# Nanobody variants against a MerR regulator

The target was a DNA-binding transcriptional MerR regulator from Actinomycetes, possibly a single domain of it.

Target sequence: MRIGELARRTGVSRRSLRYYEQHGLLHARRGGNDWRDYDEPAVERVRAIAELLASGLTLDGVKELVPCLDDHDRERCADPDLPKRTYRARLADVETRLAALQDTRDRLKGKLSAIR

Starting nanobody, numbered sequentially rather than by an antibody scheme: QLQLVESGGGLVQAGGSMRLSCAASRNIFLQNVGWHRQAPGKQRELVAKIFGSQTDYADSVKGRFTISRDNTKNTVYLQMNSLKVEDTAVYYCAARGVSRRESYWGQGTQVTVSS

This is the structural model for those sequences.
């Protein structure tokens, strides 16, 4: 299928699909006519990637989990805590950024209060 | 080495409800998990599947069946409402990777809907 049909079937924009491909999460075949062609497994892969990103992971976090979507012979993927570690790391980073933003907000509030 | 065990089957009157459970021996967070059924003399058919928050249903069960998961228990459920005699089958749980790995199958649980 072409990228347009893949986008329609997954609800993911063509721009996002190209972004996934650029980052090695999605692979298109190029046929004798030089068009990008995606197979049926690509639909489920794109939906899985989109779900993981929507849950709050960065692309790097998704890359860590993508090899384990198949759950075959990848011994590190047998670890029941692998998804938890990925989410904990992301949450810790998000909490750090939130604290920095809250501090900035409090400083702005203080400056505003000082202006008559 | 993923093992799946179905439970919750049995006899129920038409119009009744039943909940099936599929307990996994390990984390299924990254797996596509589905319920399939096989009636006597018929081919096994997909009933419902779930990955994360994404669900899909066979047309014959839409609006009557709900698939859900509890990751803390490594368990997938099939809530079956408004049961019909045609729903009589052995129900199988299956898990697979999204990149077309062969599915792991449970042993099945019998659901019998009587008129």
């Amino acid at each position: 299928m072409r990228i347009g049909e893949l986008a329609r079937r997954t609800g993911v924009s063509r721009r996002s699909l190209r972004y996934y491909e650029q980052h090695g999460l999605l692979h298109a075949r190029r046929g004798g006519n030089d068009w990008r062609d995606y197979d049926e497994p690509a639909v489920e892969r794109v939906r899985a990637i989109a779900e993981l990103l929507a849950s709050g992971l960065t692309l790097d976090g998704v890359k860590e989990l993508v090899p384990c979507l198949d759950d075959h012979d990848r011994e590190r993927c047998a670890d029941p805590d692998l998804p938890k570690r990925t989410y904990r790391a992301r949450l810790a980073d998000v909490e750090t950024r939130l604290a920095a933003l809250q501090d900035t907000r409090d400083r702005l509030k203080g400056k505003l209060s000082a202006i008559r | 080495q993923l093992q799946l065990v179905e439970s919750g089957g049995g006899l129920v009157q038409a119009g009744g409800s039943m909940r099936l459970s599929c307990a996994a021996s390990r984390n299924i967070f990254l797996q596509n998990v589905g319920w399939h059924r096989q009636a006597p003399g018929k081919q096994r058919e997909l009933v419902a599947k779930i990955f994360g928050s994404q669900t899909d249903y066979a047309d014959s069960v839409k609006g009557r069946f709900t698939i859900s998961r509890d990751n803390t228990k490594n368990t997938v459920y099939l809530q079956m409402n408004s049961l019909k005699v045609e729903d009589t089958a052995v129900y199988y749980c299956a898990a697979r990777g999204v990149s077309r790995r062969e599915s792991y199958w449970g042993q099945g649980t019998q659901v019998t809907v009587s008129s």

All structures and effects on binding described here were computed predictions, not measurements.

## 1. F51->I and R101->G

In the starting nanobody, F51 in CDR2 lay against target A48, E51 and L69, while R101 in CDR3 had no steady partner. With F51->I and R101->G, the design was expected to be a weaker binder, so the start remained the current lead. The variant could not be placed reliably on the target. Isoleucine may have fitted poorly where the ring had been, but either replacement could have been responsible.

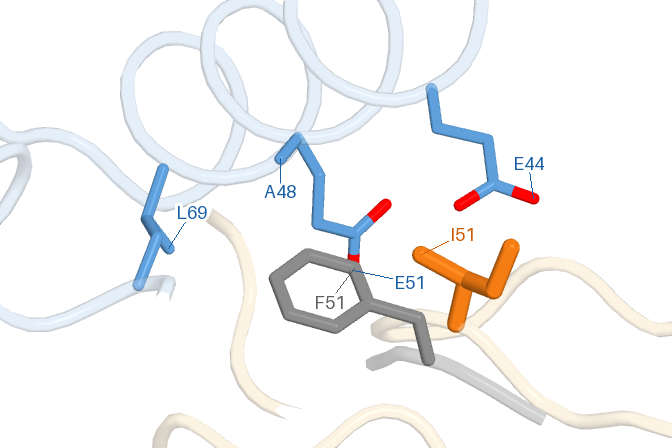
F51->I overlaid on the earlier pose, with the old side chain gray, the new one orange, and target E44, A48, E51 and L69 blue. Here and below, any dashes link polar atoms that lie close in one sampled model; the text follows the consensus of the predictions, so the two can differ.

## 2. V98->Y and R101->D

V98 in CDR3 rested on target E44 and L69 and shared a backbone hydrogen bond with L69. Combining V98->Y with R101->D was expected to give a weaker binder. No dependable binding mode emerged. Tyrosine's hydroxyl may have been hard to accommodate, or aspartate may have been repelled by this acidic surface.

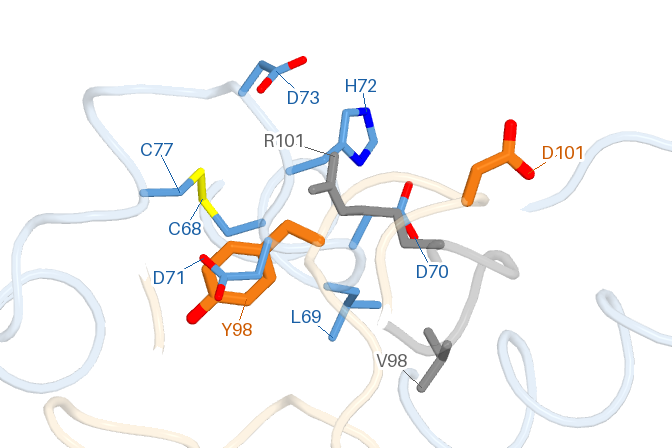
V98->Y and R101->D overlaid on the earlier pose, with target L69, D70, D71 and H72.

## 3. Q31->R and R101->Y

Q31->R changed a CDR1 residue that only grazed target C68, and R101->Y again removed the unpartnered arginine. Predicted binding weakened, and the nanobody's placement was uncertain. Every replacement of R101 so far had ended this way, hinting at a longer-range role for its charge, though none had been made alone.

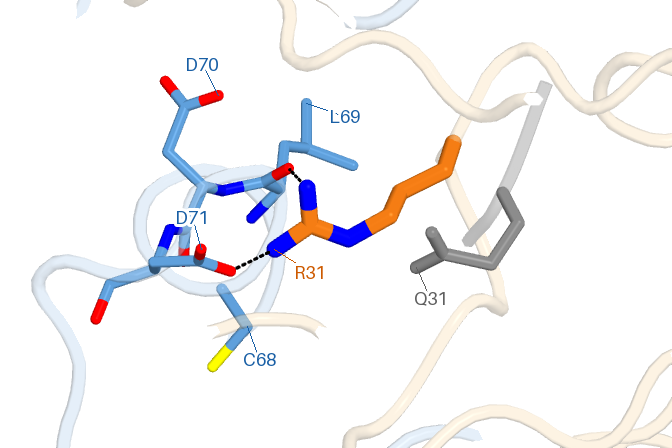
Q31->R beside target C68, L69, D70 and D71.

## 4. L30->F and D56->E

L30 in CDR1 sat on a hydrophobic patch of target L65, C68 and L69, and D56 in CDR2 brushed target R47. With L30->F and D56->E, binding was expected to be about the same, and neither was kept. F30 held on to target L65 and C68 and traded L69 for P83, while E56 found no lasting partner. The patch apparently accepted a ring without rewarding it.

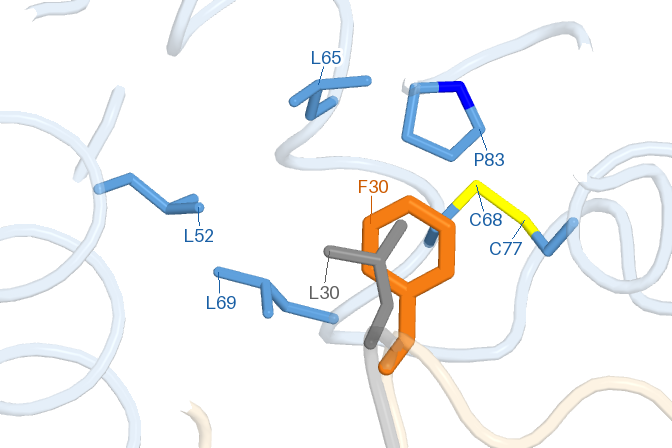
L30->F among target L65, C68, L69 and P83.

## 5. G52->K and V98->K

G52->K replaced a CDR2 glycine in marginal contact with target E51, and V98->K replaced the valine on target E44 and L69. This design was expected to be a far weaker binder. It gave no trustworthy pose to interpret. Although the surface was acidic, lysine may have been costly to bury beside its hydrophobic residues.

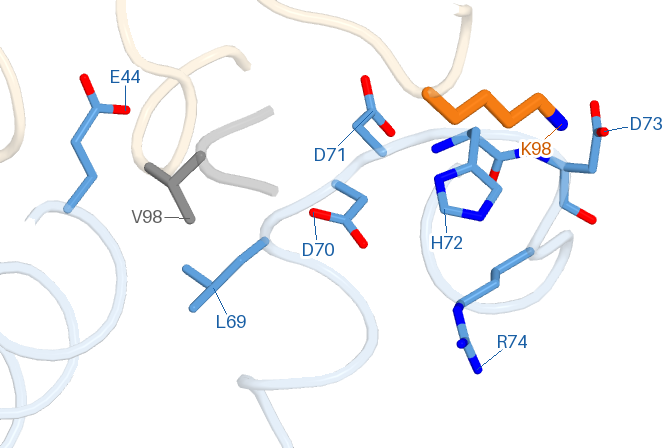
V98->K overlaid on the earlier pose, with target E44, L69, D70 and D71.

## 6. R96->N

R96->N removed a CDR3 arginine that formed a salt bridge with target E44. Expected binding hardly changed, and the start stayed the current lead. N96 made no steady contact; elsewhere, binder L30 gained target P83 and binder R26 lost target A78. The bridge seemed dispensable, perhaps because binder K49 also paired with E44.

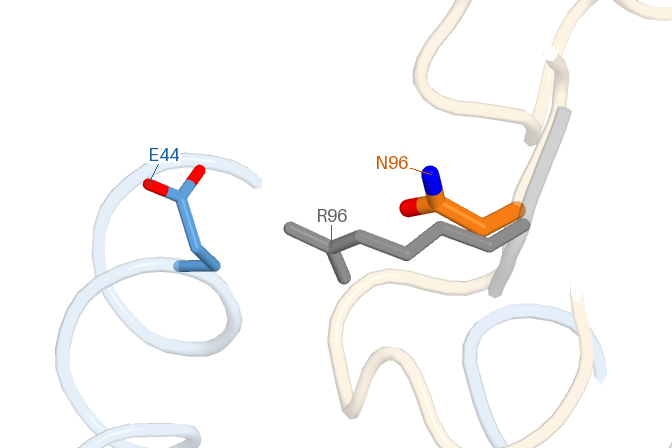
R96->N with target E44.

## 7. G52->L

G52->L put a hydrophobic side chain on the glycine that had scarcely reached target E51. The result was expected to be a stronger binder and became the current lead. The new leucine packed against target A48 and E51, although binder Q54 lost its hydrogen bond to the backbone of target R47. Alanine leaves a shallow space on a helix face, and covering it probably outweighed that loss.

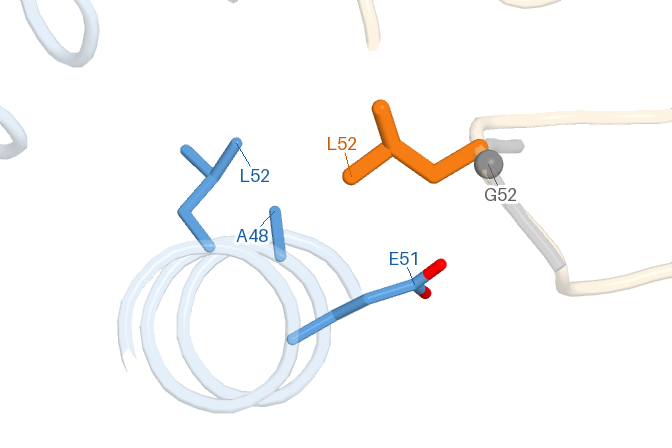
G52->L beside target A48, E51 and L52.

## 8. L52->H and V98->F

L52->H replaced the leucine just placed on target A48 and E51, while V98->F enlarged the valine on target E44 and L69. The design was expected to bind about as well as the current lead and was not adopted. H52 kept only target E51, whereas F98 retained the valine's contacts and added A48. Binder Q54 regained its bond to the target R47 backbone, and binder S99 lost a hydrogen bond to target D70. Gains and losses may have cancelled.

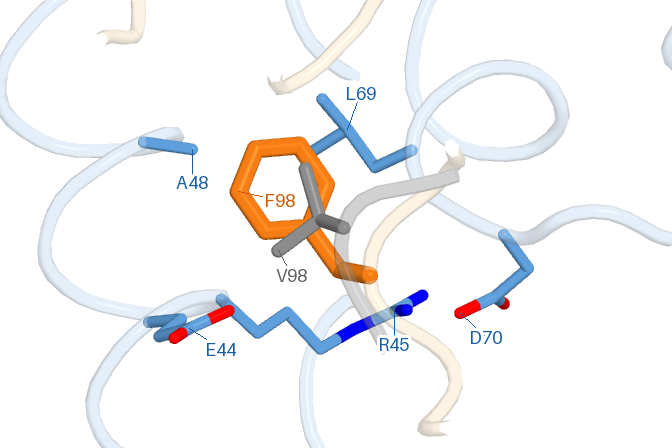
V98->F with target E44, R45, A48, L69 and D70.

## 9. R26->L

R26 in CDR1 leaned on target A78. R26->L left predicted binding essentially level, so the arginine stayed. Leucine touched the same alanine, suggesting that this contact needed only an aliphatic stretch of side chain.

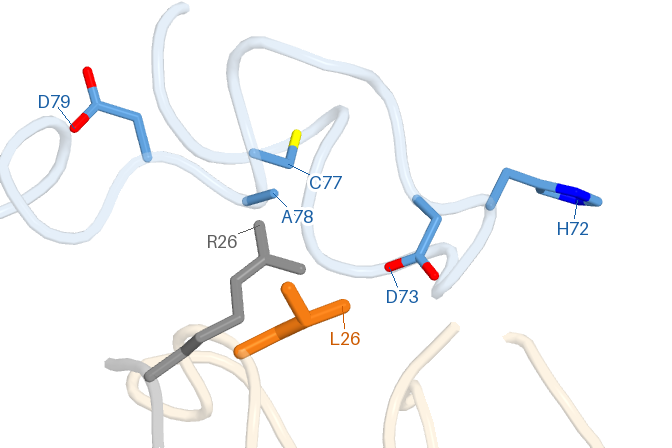
R26->L near target C77, A78 and D79.

## 10. Q31->L and N32->I

In the current lead, CDR1 residue Q31 lay against target H72, and N32 just reached target E44. Together, Q31->L and N32->I were expected to make a stronger binder, and both were carried forward.

L31 stayed on target H72, and I32 packed against E44. Binder R26, Q54 and S99 gained hydrogen bonds to the target backbone at H72, R47 and L69, respectively, while binder L52 and Q54 lost their packing on target A48 and R47. Nonpolar side chains may have seated the loop better against the histidine ring and the glutamate's methylenes, though their separate contributions were unknown.

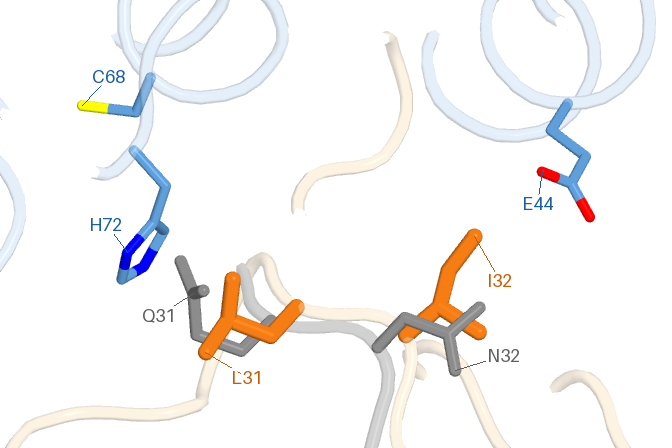
Q31->L and N32->I with target E44, C68 and H72.

## 11. N27->Y and F51->L

N27 in CDR1 now touched target P80, and F51 covered target A48 and L69. The design carrying N27->Y and F51->L was expected to be a stronger binder, and it took over as the current lead.

Y27 spread across target A78, P80 and P83, while L51 preserved the phenylalanine's contacts. Binder L52 and Q54 resumed packing on target A48 and R47, and V98 reached target P41. Binder R26 and Q54 lost their bonds to the target backbone, and F29 left target Y87. Aromatic rings pack well on prolines, making tyrosine a plausible contributor, but neither replacement was isolated.

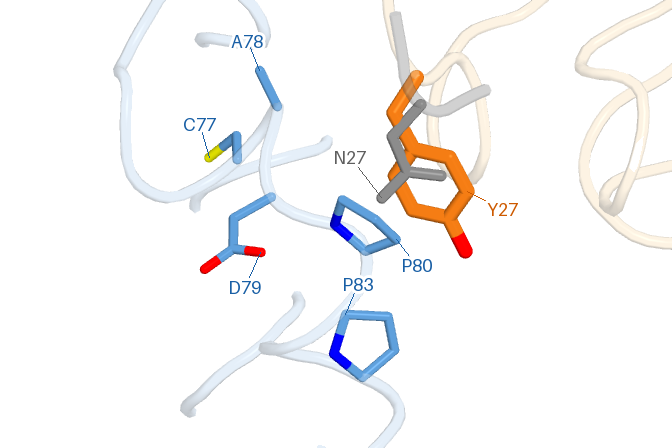
N27->Y alongside target A78, P80 and P83.

## 12. L51->I

L51->I exchanged the leucine on target A48 and L69 for its isomer. A weaker binder was predicted, and leucine was retained. I51 made only glancing contact with target A48, E51 and L69. Branching next to the backbone probably denied it the reach that leucine and phenylalanine shared, consistent with the first design.

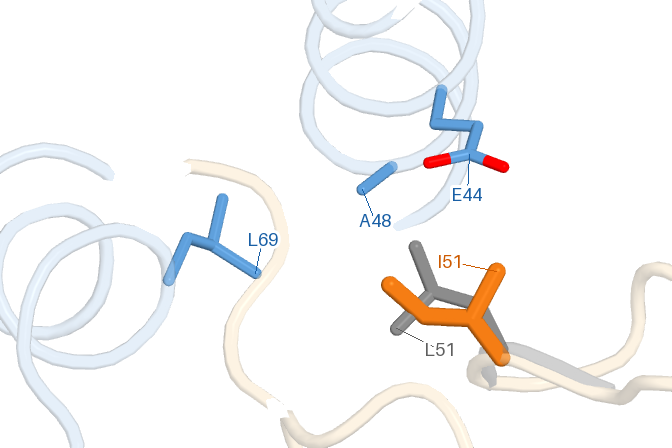
L51->I with target E44, A48 and L69.

## 13. R100->G

R100->G removed a CDR3 side chain that skimmed target D70. No appreciable change in binding was expected, and the current lead stood. Glycine had no stable contact, while binder F29 picked up target L52. This arginine appeared to contribute little.

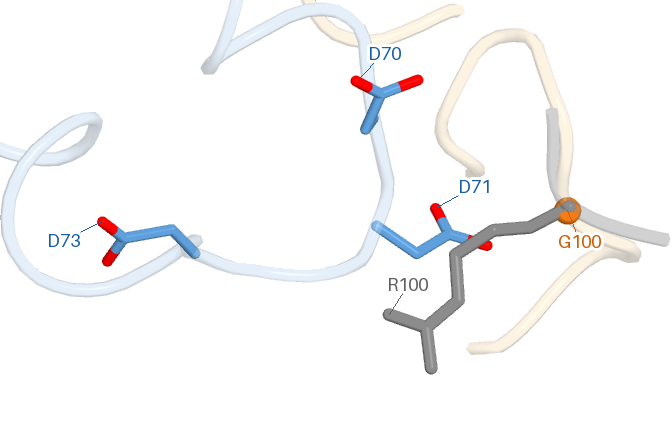
R100->G near target D70, D71 and D73.

## 14. F29->V

F29->V shortened a CDR1 residue whose ring rested on target P83. The variant was expected to be a weaker binder and was set aside. V29 made no steady contact, and neighbouring L30 lost target L65. The ring likely both covered the proline and helped position the loop.

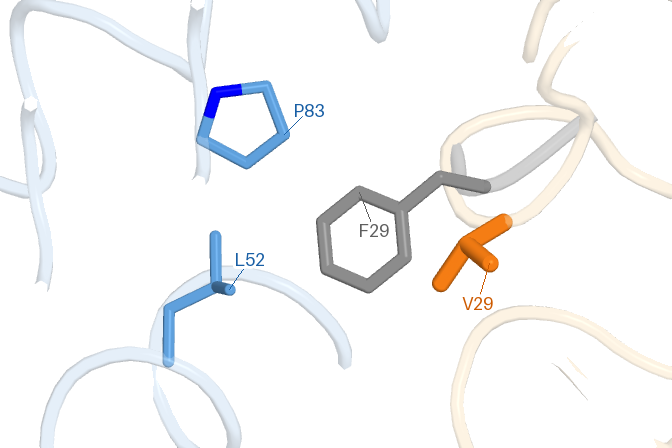
F29->V with target L52 and P83.

## 15. L52->R and Q54->W

Binder L52 lay against target A48, E51 and L52, while Q54 packed on target R47 and hydrogen-bonded to E51. Predicted binding fell with L52->R and Q54->W, and neither was kept.

R52 formed a salt bridge with target E51 and still touched target L52, but left A48. W54 packed on target R47 and bonded to its backbone, and binder F29 gained target L52. Between the replacements, however, S53 lost its hydrogen bonds to target E51. The new bridge probably did not repay the disrupted bonding around that glutamate.

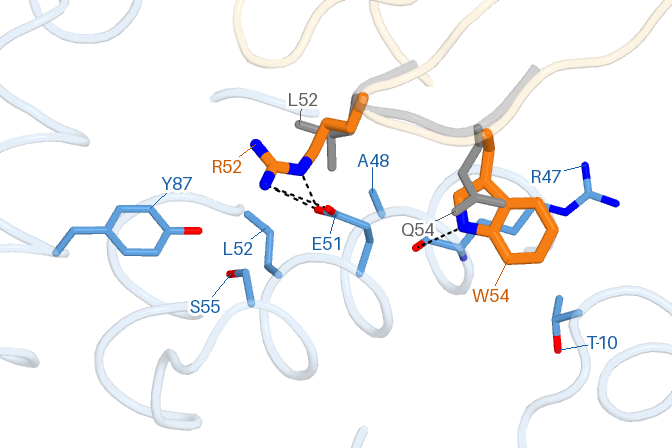
L52->R and Q54->W with target R47, A48, E51 and L52.

## 16. L30->I and G97->M

L30->I altered the leucine on target L65, C68 and L69, and G97->M extended a CDR3 glycine that lightly touched L69. This design was expected to be a much weaker binder than the current lead.

I30 lost target L65, while M97 lay along target L69, D70, D71 and H72. Binder Y27 and Q54 gained hydrogen bonds to target H72 and R47, and F29 reached target L52. The contacts alone did not explain so large a drop. Possibly methionine shielded the aspartates from water, or the loop needed glycine's flexibility.

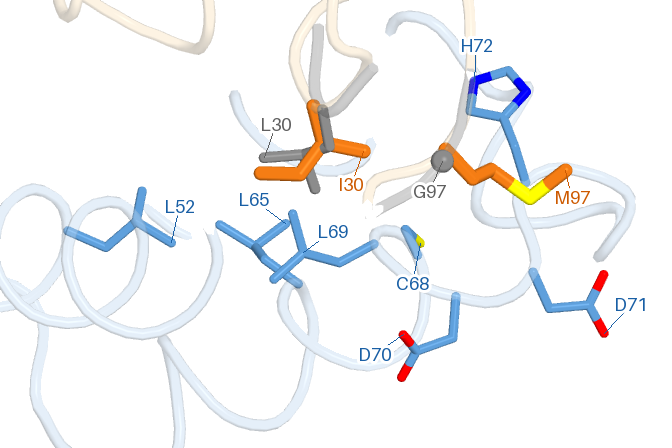
L30->I and G97->M with target L65, C68, L69, D70, D71 and H72.

## 17. D56->Y and V98->E

D56 now formed a salt bridge with target R47, and V98 sat among target P41, E44, R45 and L69. With D56->Y and V98->E, a far weaker binder was expected, and both were discarded.

Y56 had no steady partner, and binder Q54 lost its hydrogen bond to target E51. E98 kept the backbone bond to target L69 and formed a salt bridge with R45, but it stopped packing on E44 and L69 and came close to the like charge of target D70. Repulsion, lost packing and the broken bridge to R47 could all have contributed.

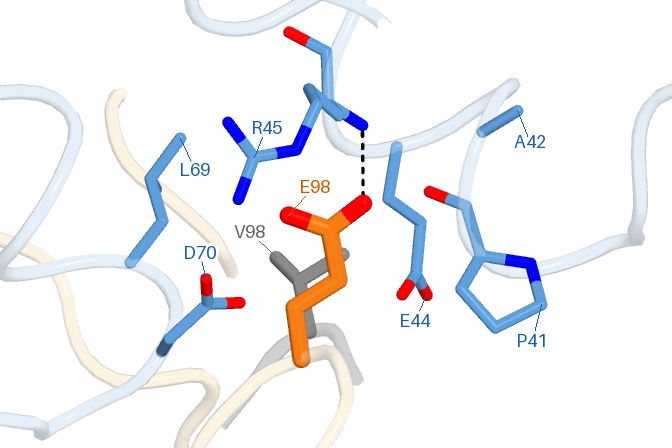
V98->E among target P41, E44, R45, L69 and D70.

## The final design and what the target wanted

The best overall was design 11, carrying N27->Y, Q31->L, N32->I, F51->L and G52->L. It was expected to be a far stronger binder than the start, with moderate confidence in its modelled interface.

Final sequence: QLQLVESGGGLVQAGGSMRLSCAASRYIFLLIVGWHRQAPGKQRELVAKILLSQTDYADSVKGRFTISRDNTKNTVYLQMNSLKVEDTAVYYCAARGVSRRESYWGQGTQVTVSS

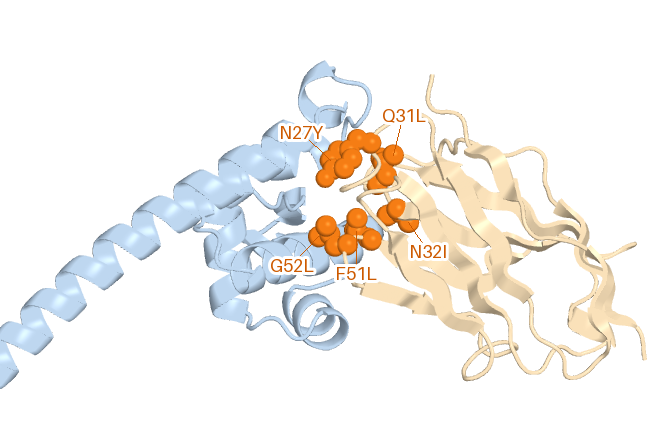
The final complex, with the target pale blue, the binder pale orange, and side chains that differ from the start as orange spheres.

The predictions favored well-fitted hydrophobic packing, despite the target's many acidic residues. In CDR1, that meant aromatic rings at 27 and 29 over the target's P80 and P83 patch, leucine or phenylalanine at 30 on target L65 and C68, and a nonpolar pair at 31 and 32 against target H72 and E44. In CDR2, leucines at 51 and 52 covered target A48 and its surroundings. In CDR3, valine at 98, or possibly phenylalanine, sat on target L69 and bonded to its backbone.

Polar residues framed this core in the favored model: binder S53 and Q54 hydrogen-bonded to target E51, K49 paired with target E44, and D56 with target R47. Binder positions 26, 96 and 100 each tolerated the replacement tried.

The predictions argued most directly against isoleucine at 51 and valine at 29. Less certainly, because these replacements came in pairs, they disfavored a charge at 98, lysine or arginine at 52, isoleucine at 30 together with methionine at 97, and the loss of R101.